Interviewer: The target is the molybdate transport system regulatory protein from Halomonas, possibly just one domain of it.

Target sequence: MTRTRHDRPTFQLRLVADRDVVLGPGKADLLAAIAREGSISAASRSLNMSYKKAWQLIETMNRHLPGEVIATSTGGSRRGGAHLTPLGEELLARYRTLQRRLDPEACDDARALLELITASGDD

Starting minibinder: MKRVELFSAAVVNDKGQRDRVAGYAVFRGGRYEYLEVYLYPADSDRPELLFRIPASNNELVAAFLRDDYDD

Backbone model:
Amino acid sequence: MTRTRHDRPTFQLRLVADRDVVLGPGKADLLAAIAREGSISAASRSLNMSYKKAWQLIETMNRHLPGEVIATSTGGSRRGGAHLTPLGEELLARYRTLQRRLDPEACDDARALLELITASGDD
Amino acid sequence: MKRVELFSAAVVNDKGQRDRVAGYAVFRGGRYEYLEVYLYPADSDRPELLFRIPASNNELVAAFLRDDYDD
Repeated sequence: MTRTRHDRPTFQLRLVADRDVVLGPGKADLLAAIAREGSISAASRSLNMSYKKAWQLIETMNRHLPGEVIATSTGGSRRGGAHLTPLGEELLARYRTLQRRLDPEACDDARALLELITASGDD
Repeated sequence: MKRVELFSAAVVNDKGQRDRVAGYAVFRGGRYEYLEVYLYPADSDRPELLFRIPASNNELVAAFLRDDYDD
């Protein structure tokens, strides 16, 4: 998850089930950070997110999916690195594709809606 | 000694098995003493301690437990 403050109008894409945000910007950022960093500890630090919160987000995703989004490398130890499962990779890839399609630079309706919202004349 | 579960999540290991990771606050005599994180392997009855943080390490505990991140 990034910071919650927004300086100007913006869109956020959220997939919701049973009152949970199954996937939103924060969870997508976490999956991407895990793929990049190779560990949940490093990923959470890179996002200024607590280790507890990172696992809670992973659990929320798992609860609404047909499997787990994270896999570990054991090497005989349970403390190996972490990476996305094929399910986690597909989830992130699909979410990012939708996010890009809703980008105001690529979507006339998204741009038009944001322009209806009053903001600084300089923007 | 009392353990209060703070978080839990499933992961998949290299063999495709479902393991579980869980974090706990550990109390002795009513006093919070440690944060402990355990792995519960699918192929073993023995949990594996991944790490332990003394409650006195305030900065590291805060980094592991802070709940102000907005999703």

Designer: All structures and binding effects here are computed estimates, which experiments would have to confirm.

Interviewer: What does A10L/D43G do to the starting binder?

Designer: It is predicted to be helpful and becomes the incumbent, the best design so far. Position 10, on the binder's first strand, keeps its backbone hydrogen bond to target N62 and its contact with E68. Loop position 43 has no lasting target contact either way. Elsewhere, binder L6 gains contact with target K52, and binder F64 a backbone hydrogen bond to target S50, but neither mutation can be credited alone.

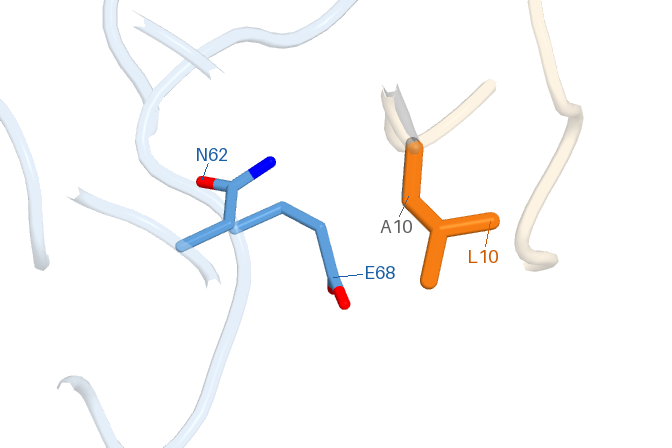
A10L beside target N62 and E68, with the old side chain gray, the new one orange and target residues blue. The close-ups each come from a single predicted structure, whose polar contacts are dashed; the discussion ignores those that don't recur across predictions.

Interviewer: How does A63E/D71E compare with that incumbent?

Designer: It is predicted to be very harmful, with no reliable binding pose. In the incumbent, A63 in the binder's helix bonds backbone to backbone with target Y51, and loop residue D71 forms a salt bridge with target K27. Such a close backbone approach may favor a small residue at 63.

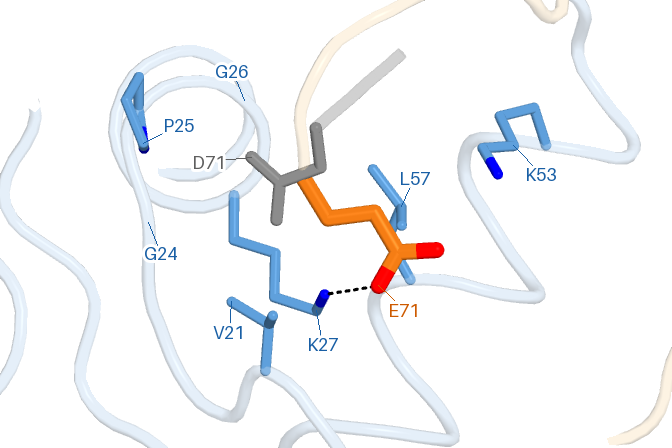
D71E near target G26, K27, K53 and L57.

Interviewer: And V12R/Y69F?

Designer: The prediction is strongly harmful. Binder V12 pairs its backbone with target I70 and T72, extending a sheet. Arginine keeps that pairing and forms a salt bridge with target E68, though it loses T85. Binder loop residue Y69 lies against target G26 and M49, whereas phenylalanine, lacking the hydroxyl, only grazes N48. The pose also shifts.

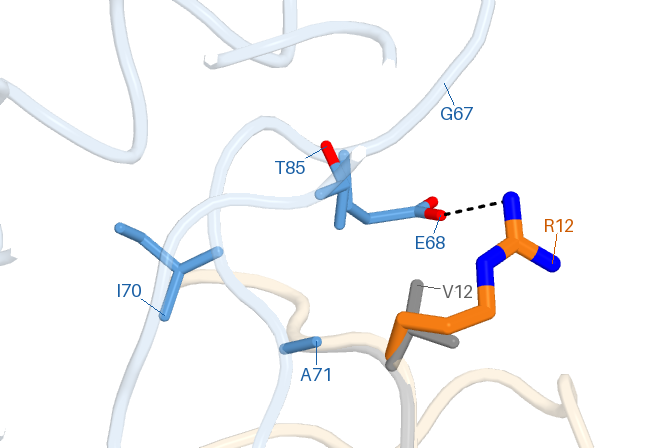
V12R beside target E68, I70, A71 and T85.

Interviewer: What about L6V/F7D?

Designer: This mutant is predicted to be very harmful and cannot be placed with confidence. On the binder's first strand, L6 touches target K52, and F7 rests against Y51, K52 and W55. Aspartate puts a charge where a ring meets aromatic neighbors, which is plausibly costly, though shortening L6 may contribute.

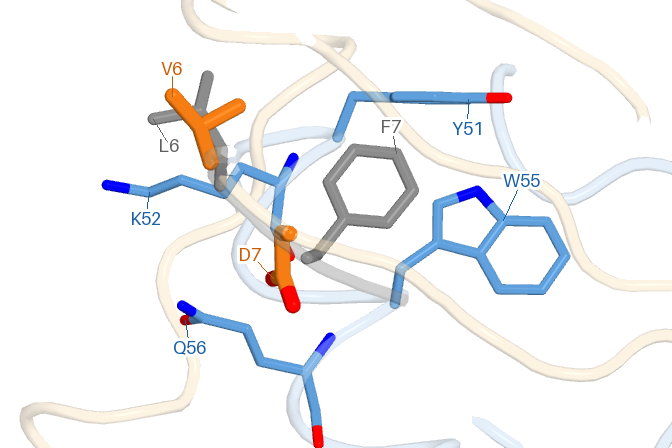
L6V/F7D laid onto the earlier pose, near target Y51, K52, W55 and Q56.

Interviewer: What happens with A63H/D71E?

Designer: It is predicted to be severely harmful. Binder H63 keeps the backbone bond to target Y51 and touches R45. The longer E71 bonds to the backbone of target G26 and K27, forms salt bridges with K27 and K53, and touches L57. Against those gains, binder L6 loses target K52, and binder F64 its bond to S50. Extra contacts at one site need not improve the whole.

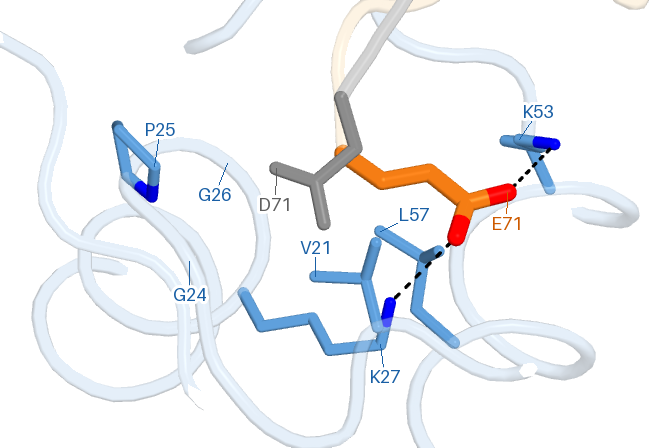
D71E with target G26, K27, K53 and L57.

Interviewer: How about F7L/L50K?

Designer: The pair is predicted to be very harmful, leaving no dependable pose. L50, on the binder's fourth strand, has no stable target contact in the incumbent, so suspicion falls on F7. Leucine is hydrophobic but lacks a flat ring to lay against target Y51 and W55. The lysine could also disturb the binder's fold.

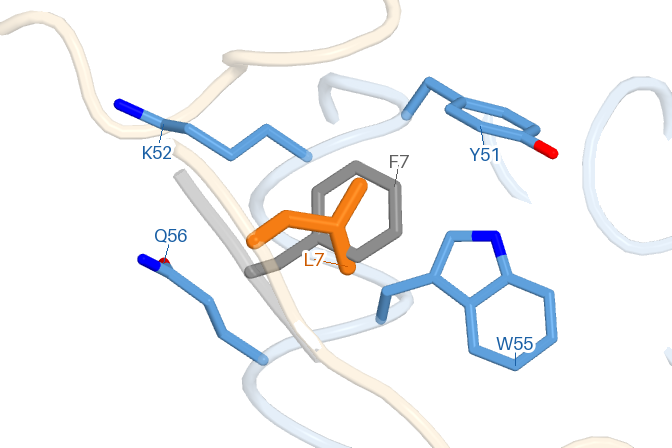
F7L laid onto the earlier pose, near target Y51, K52 and W55.

Interviewer: And L6F/D71E?

Designer: That is predicted to be strongly harmful. Binder F6 still touches target K52 and adds a backbone hydrogen bond to Q56. Binder E71 keeps the salt bridge to target K27, bonds to the G26 and K27 backbone, and touches V21 and L57. The bond from binder F64 to target S50 goes, but the contacts hardly explain so large a drop.

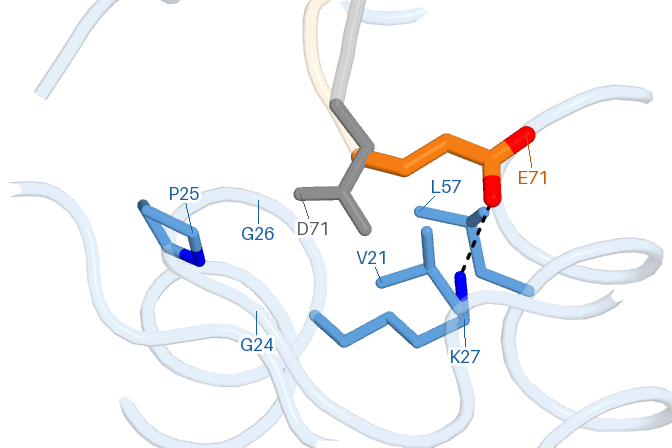
D71E among target V21, G26, K27 and L57.

Interviewer: Where does V12N/Y69W land?

Designer: It is predicted to be very harmful. Binder N12 keeps backbone pairing with target T72 but loses I70, while binder W69 touches target M49 and K53. Binder residues 14, 15 and 19 gain contacts around target T72 and T74, but L6, F7 and L10 lose theirs with target K52, W55 and N62, respectively. Asparagine favors strands less than valine does, which may unsettle this edge.

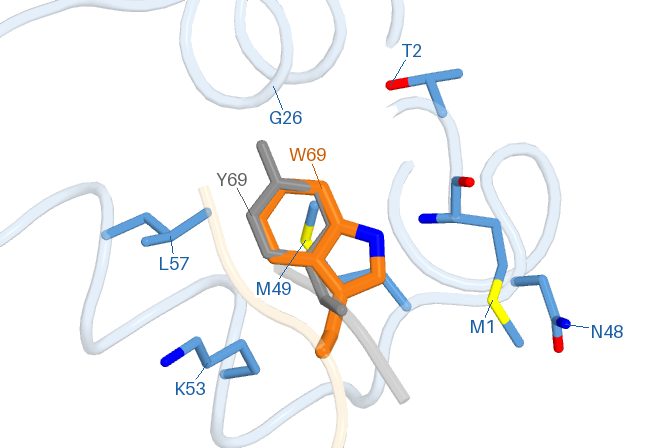
Y69W near target G26, M49 and K53.

Interviewer: What of F7Y/V12S?

Designer: The forecast is again strongly harmful, with no trustworthy pose. Tyrosine adds a hydroxyl that may fit poorly among target Y51, K52 and W55. Serine gives up valine's nonpolar surface against target A71 and T85. Either could be responsible.

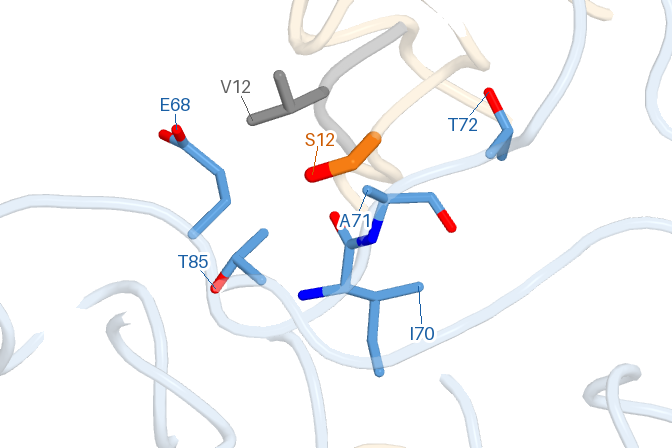
V12S laid onto the earlier pose, near target I70, A71, T72 and T85.

Interviewer: And A63F/R66H?

Designer: Together they are predicted to be very harmful, and the binding pose is unresolved. Binder loop residue R66 hydrogen-bonds to target N48 and, through its backbone, to S50. Histidine has less reach, while phenylalanine at 63 may crowd the approach to target Y51.

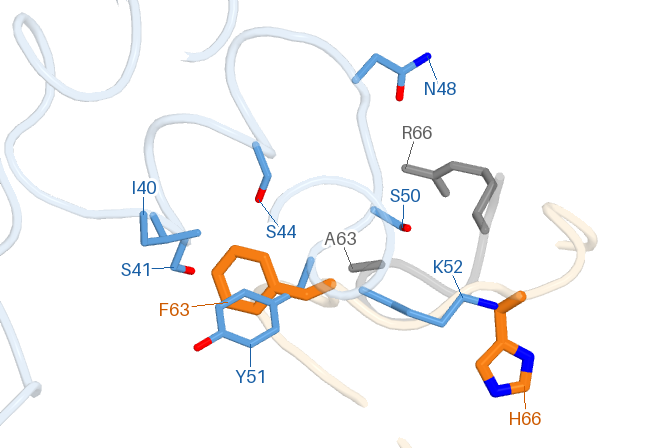
A63F/R66H laid onto the earlier pose, near target N48, S50 and Y51.

Interviewer: What does V12R/D71E give?

Designer: It is predicted to be helpful and becomes the incumbent, on top of A10L/D43G. Binder R12 preserves the pairing with target I70 and T72 and the contact with A71. Binder E71 reaches target K53 as well as K27, bonds to the G26 and K27 backbone, and touches L57. A longer acid plausibly suits that pair of lysines. Binder D14 loses target S73, and binder F64 its bond to S50.

Both mutations appeared earlier in mutants predicted to be harmful, so their partners there may have caused the damage, or these two may work only together.

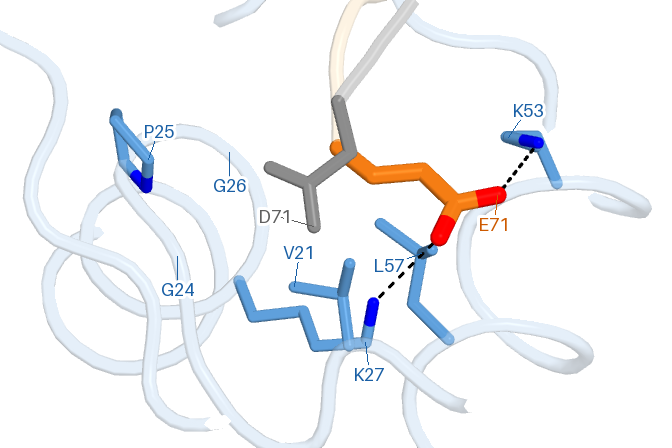
D71E beside target G26, K27, K53 and L57.

Interviewer: From that incumbent, what about A9H/V21Y?

Designer: This is predicted to be severely harmful. Both binder positions are on strands and touch target W55. H9 adds a hydrogen bond to target E59, and Y21 extends to T72 and G80. Binder N13 and D14 gain contacts too, but L6 loses target K52 and Q56, and L10 loses its bond to N62. The larger rings may push the first strand out of place.

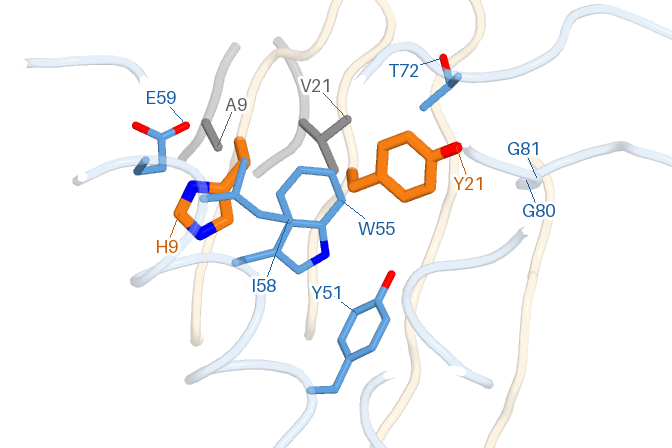
A9H/V21Y around target W55, E59, T72 and G80.

Interviewer: And F7L/L10A?

Designer: It is predicted to be very harmful, and no convincing pose emerges. Binder position 10 bonds to target N62 through its backbone, which alanine also does in the starting design. That makes losing the ring beside target Y51 and W55 the likelier cause.

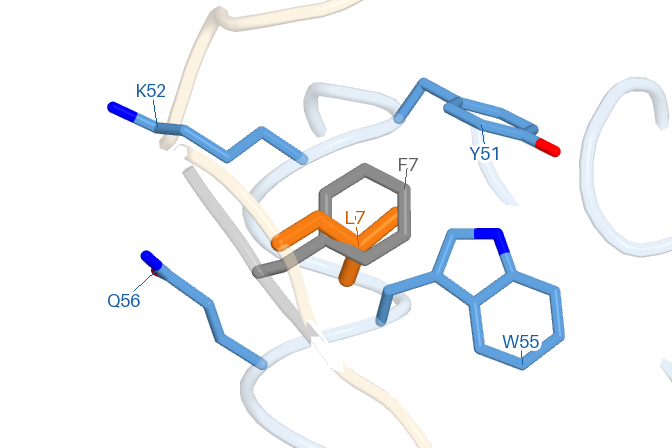
F7L superposed on the earlier pose, beside target Y51, K52 and W55.

Interviewer: How does F7K/D14S fare?

Designer: Strongly harmful is the prediction, again without a settled pose. Binder loop residue D14 only brushes target T72 and S73 in this incumbent. Lysine at 7 removes the ring and brings a positive charge near target K52, which seems the greater liability.

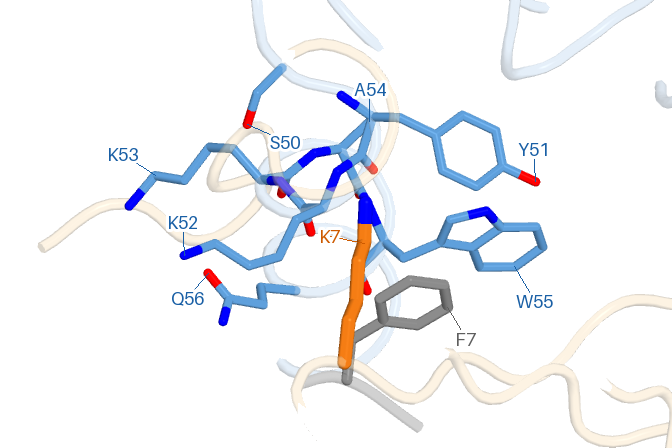
F7K laid onto the earlier pose, near target Y51, K52 and W55.

Interviewer: What about L10A/E33V?

Designer: This mutant is predicted to be helpful and becomes the incumbent. The restored binder A10 keeps the backbone bond to target N62 and touches E68. Position 33, on the binder's third strand, has no persistent target contact with either residue. Valine may stabilize that strand, but the contacts do not settle which mutation matters.

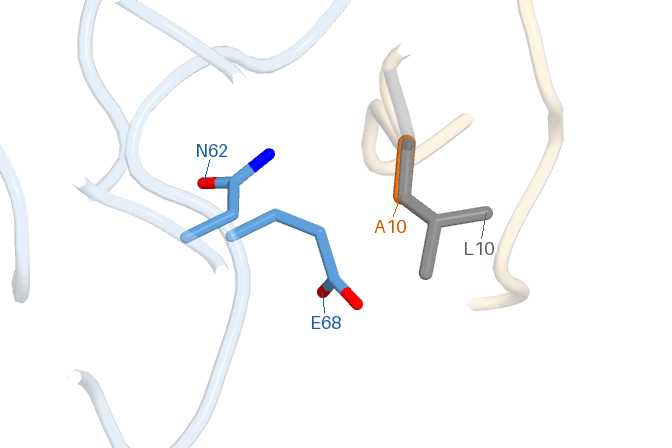
L10A beside target N62 and E68.

Interviewer: And V26R/A63E?

Designer: The combination is predicted to be very harmful. Position 26, on the binder's second strand, does not engage the target before or after. Binder E63 loses the backbone bond to target Y51, and binder D14 loses its hold on target T74. This fits a preference for alanine at 63, though the arginine could affect the fold.

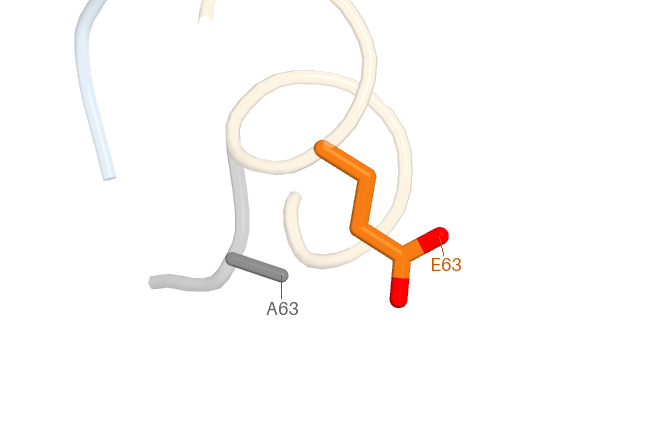
A63E with the old binder laid onto the new pose, and no target residue close enough to draw.

Interviewer: What comes of D14E/G43D?

Designer: It is predicted to be harmless, with about no change, so the incumbent stays. Binder E14 still touches target S73 and T74 and bonds to the T74 backbone, losing only the bond to its side chain. Binder position 43 remains without a regular contact. Both loop positions seem to tolerate these swaps.

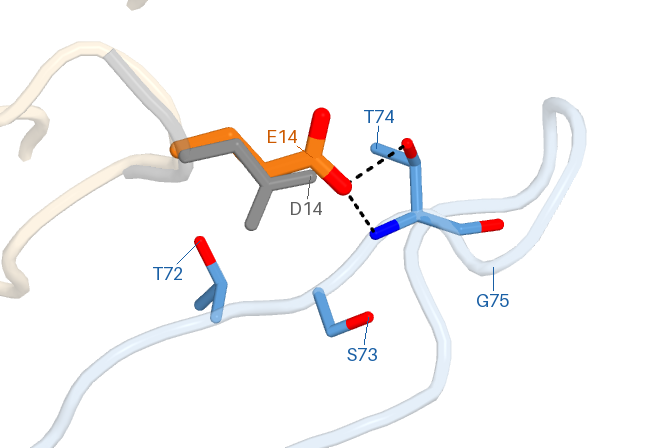
D14E beside target S73 and T74.

Interviewer: How about R12E/N13Y?

Designer: It is predicted to be severely harmful and yields no credible pose. In the current incumbent, binder R12 forms a salt bridge with target E68, so glutamate would set like charges side by side. Binder N13 only skims target T72, but a bulky tyrosine there could also disturb the strand pairing.

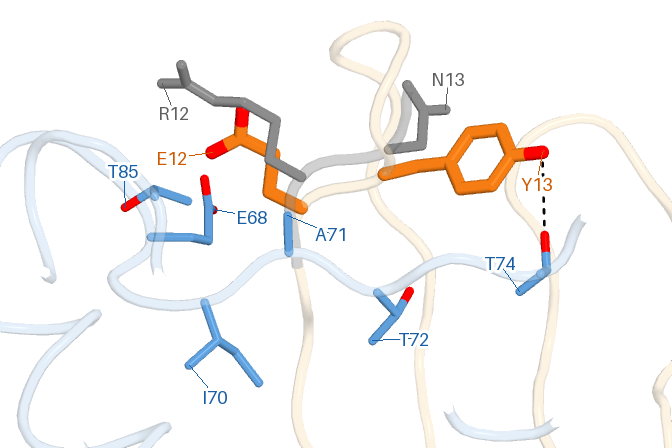
R12E/N13Y near target E68, I70 and T72.

Interviewer: And A63N/L65M?

Designer: These are predicted to be very harmful, with the pose left uncertain. L65, in the binder's helix, makes only slight contact with target S50 and K52. Asparagine at 63 is larger than alanine and less suited to a helix, so it may disrupt the backbone bond to target Y51.

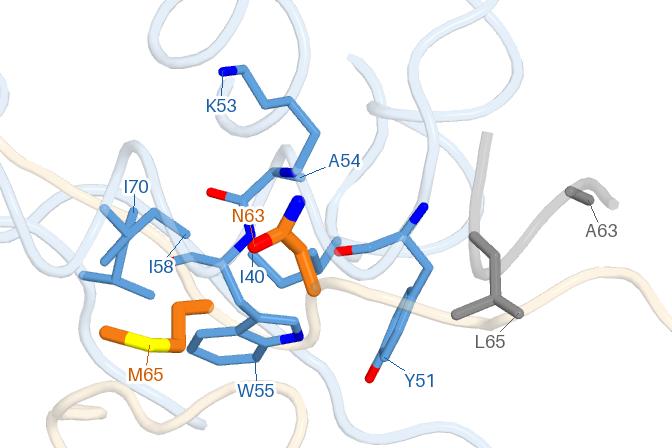
A63N/L65M laid onto the earlier pose, near target Y51, K53 and W55.

Interviewer: Which design comes out best overall?

Designer: The one carrying V12R/E33V/D43G/D71E, with position 10 back to alanine. It is predicted to be a large improvement on the start, and its modelled interface is confident.

Final sequence: MKRVELFSAAVRNDKGQRDRVAGYAVFRGGRYVYLEVYLYPAGSDRPELLFRIPASNNELVAAFLRDDYDE

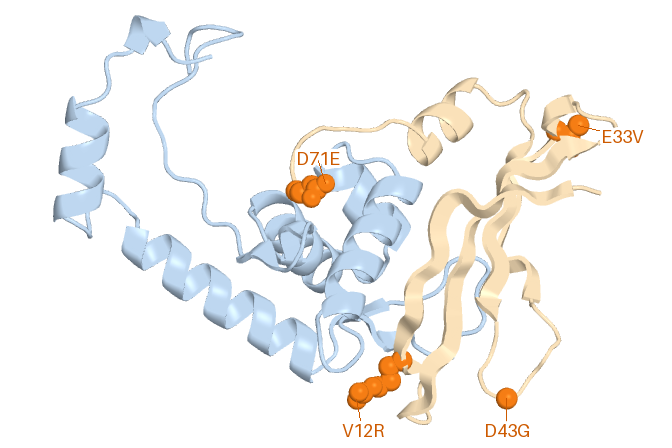
The final complex, with the target pale blue, the binder pale orange and side chains that differ from the start as orange spheres.

Interviewer: What does this target want from a binder?

Designer: The predictions favor a first strand that lays F7 against target Y51, K52 and W55, with compact nonpolar A9, V11 and V21 also around W55. That strand pairs with target I70 and T72 through position 12, where arginine can join binder R18 in salt bridges to target E68. An acid at binder 14 suits target T74.

At the binder's helix, they favor alanine at 63 and F64 bonding to the backbone of target Y51 and K52, followed by R66 reaching target N48. Binder D67 meets target K52, and glutamate at 71, at least alongside R12, suits target K27 and K53.

They disfavor replacing F7, even with tyrosine or leucine, enlarging A63, adding rings at both 9 and 21, or putting an acid or a small polar residue at 12. Mutants that change L6 or Y69 also fare poorly. Since every mutant carries a pair of mutations, these preferences are inferences, firmest at 7 and 63, where several different replacements point the same way.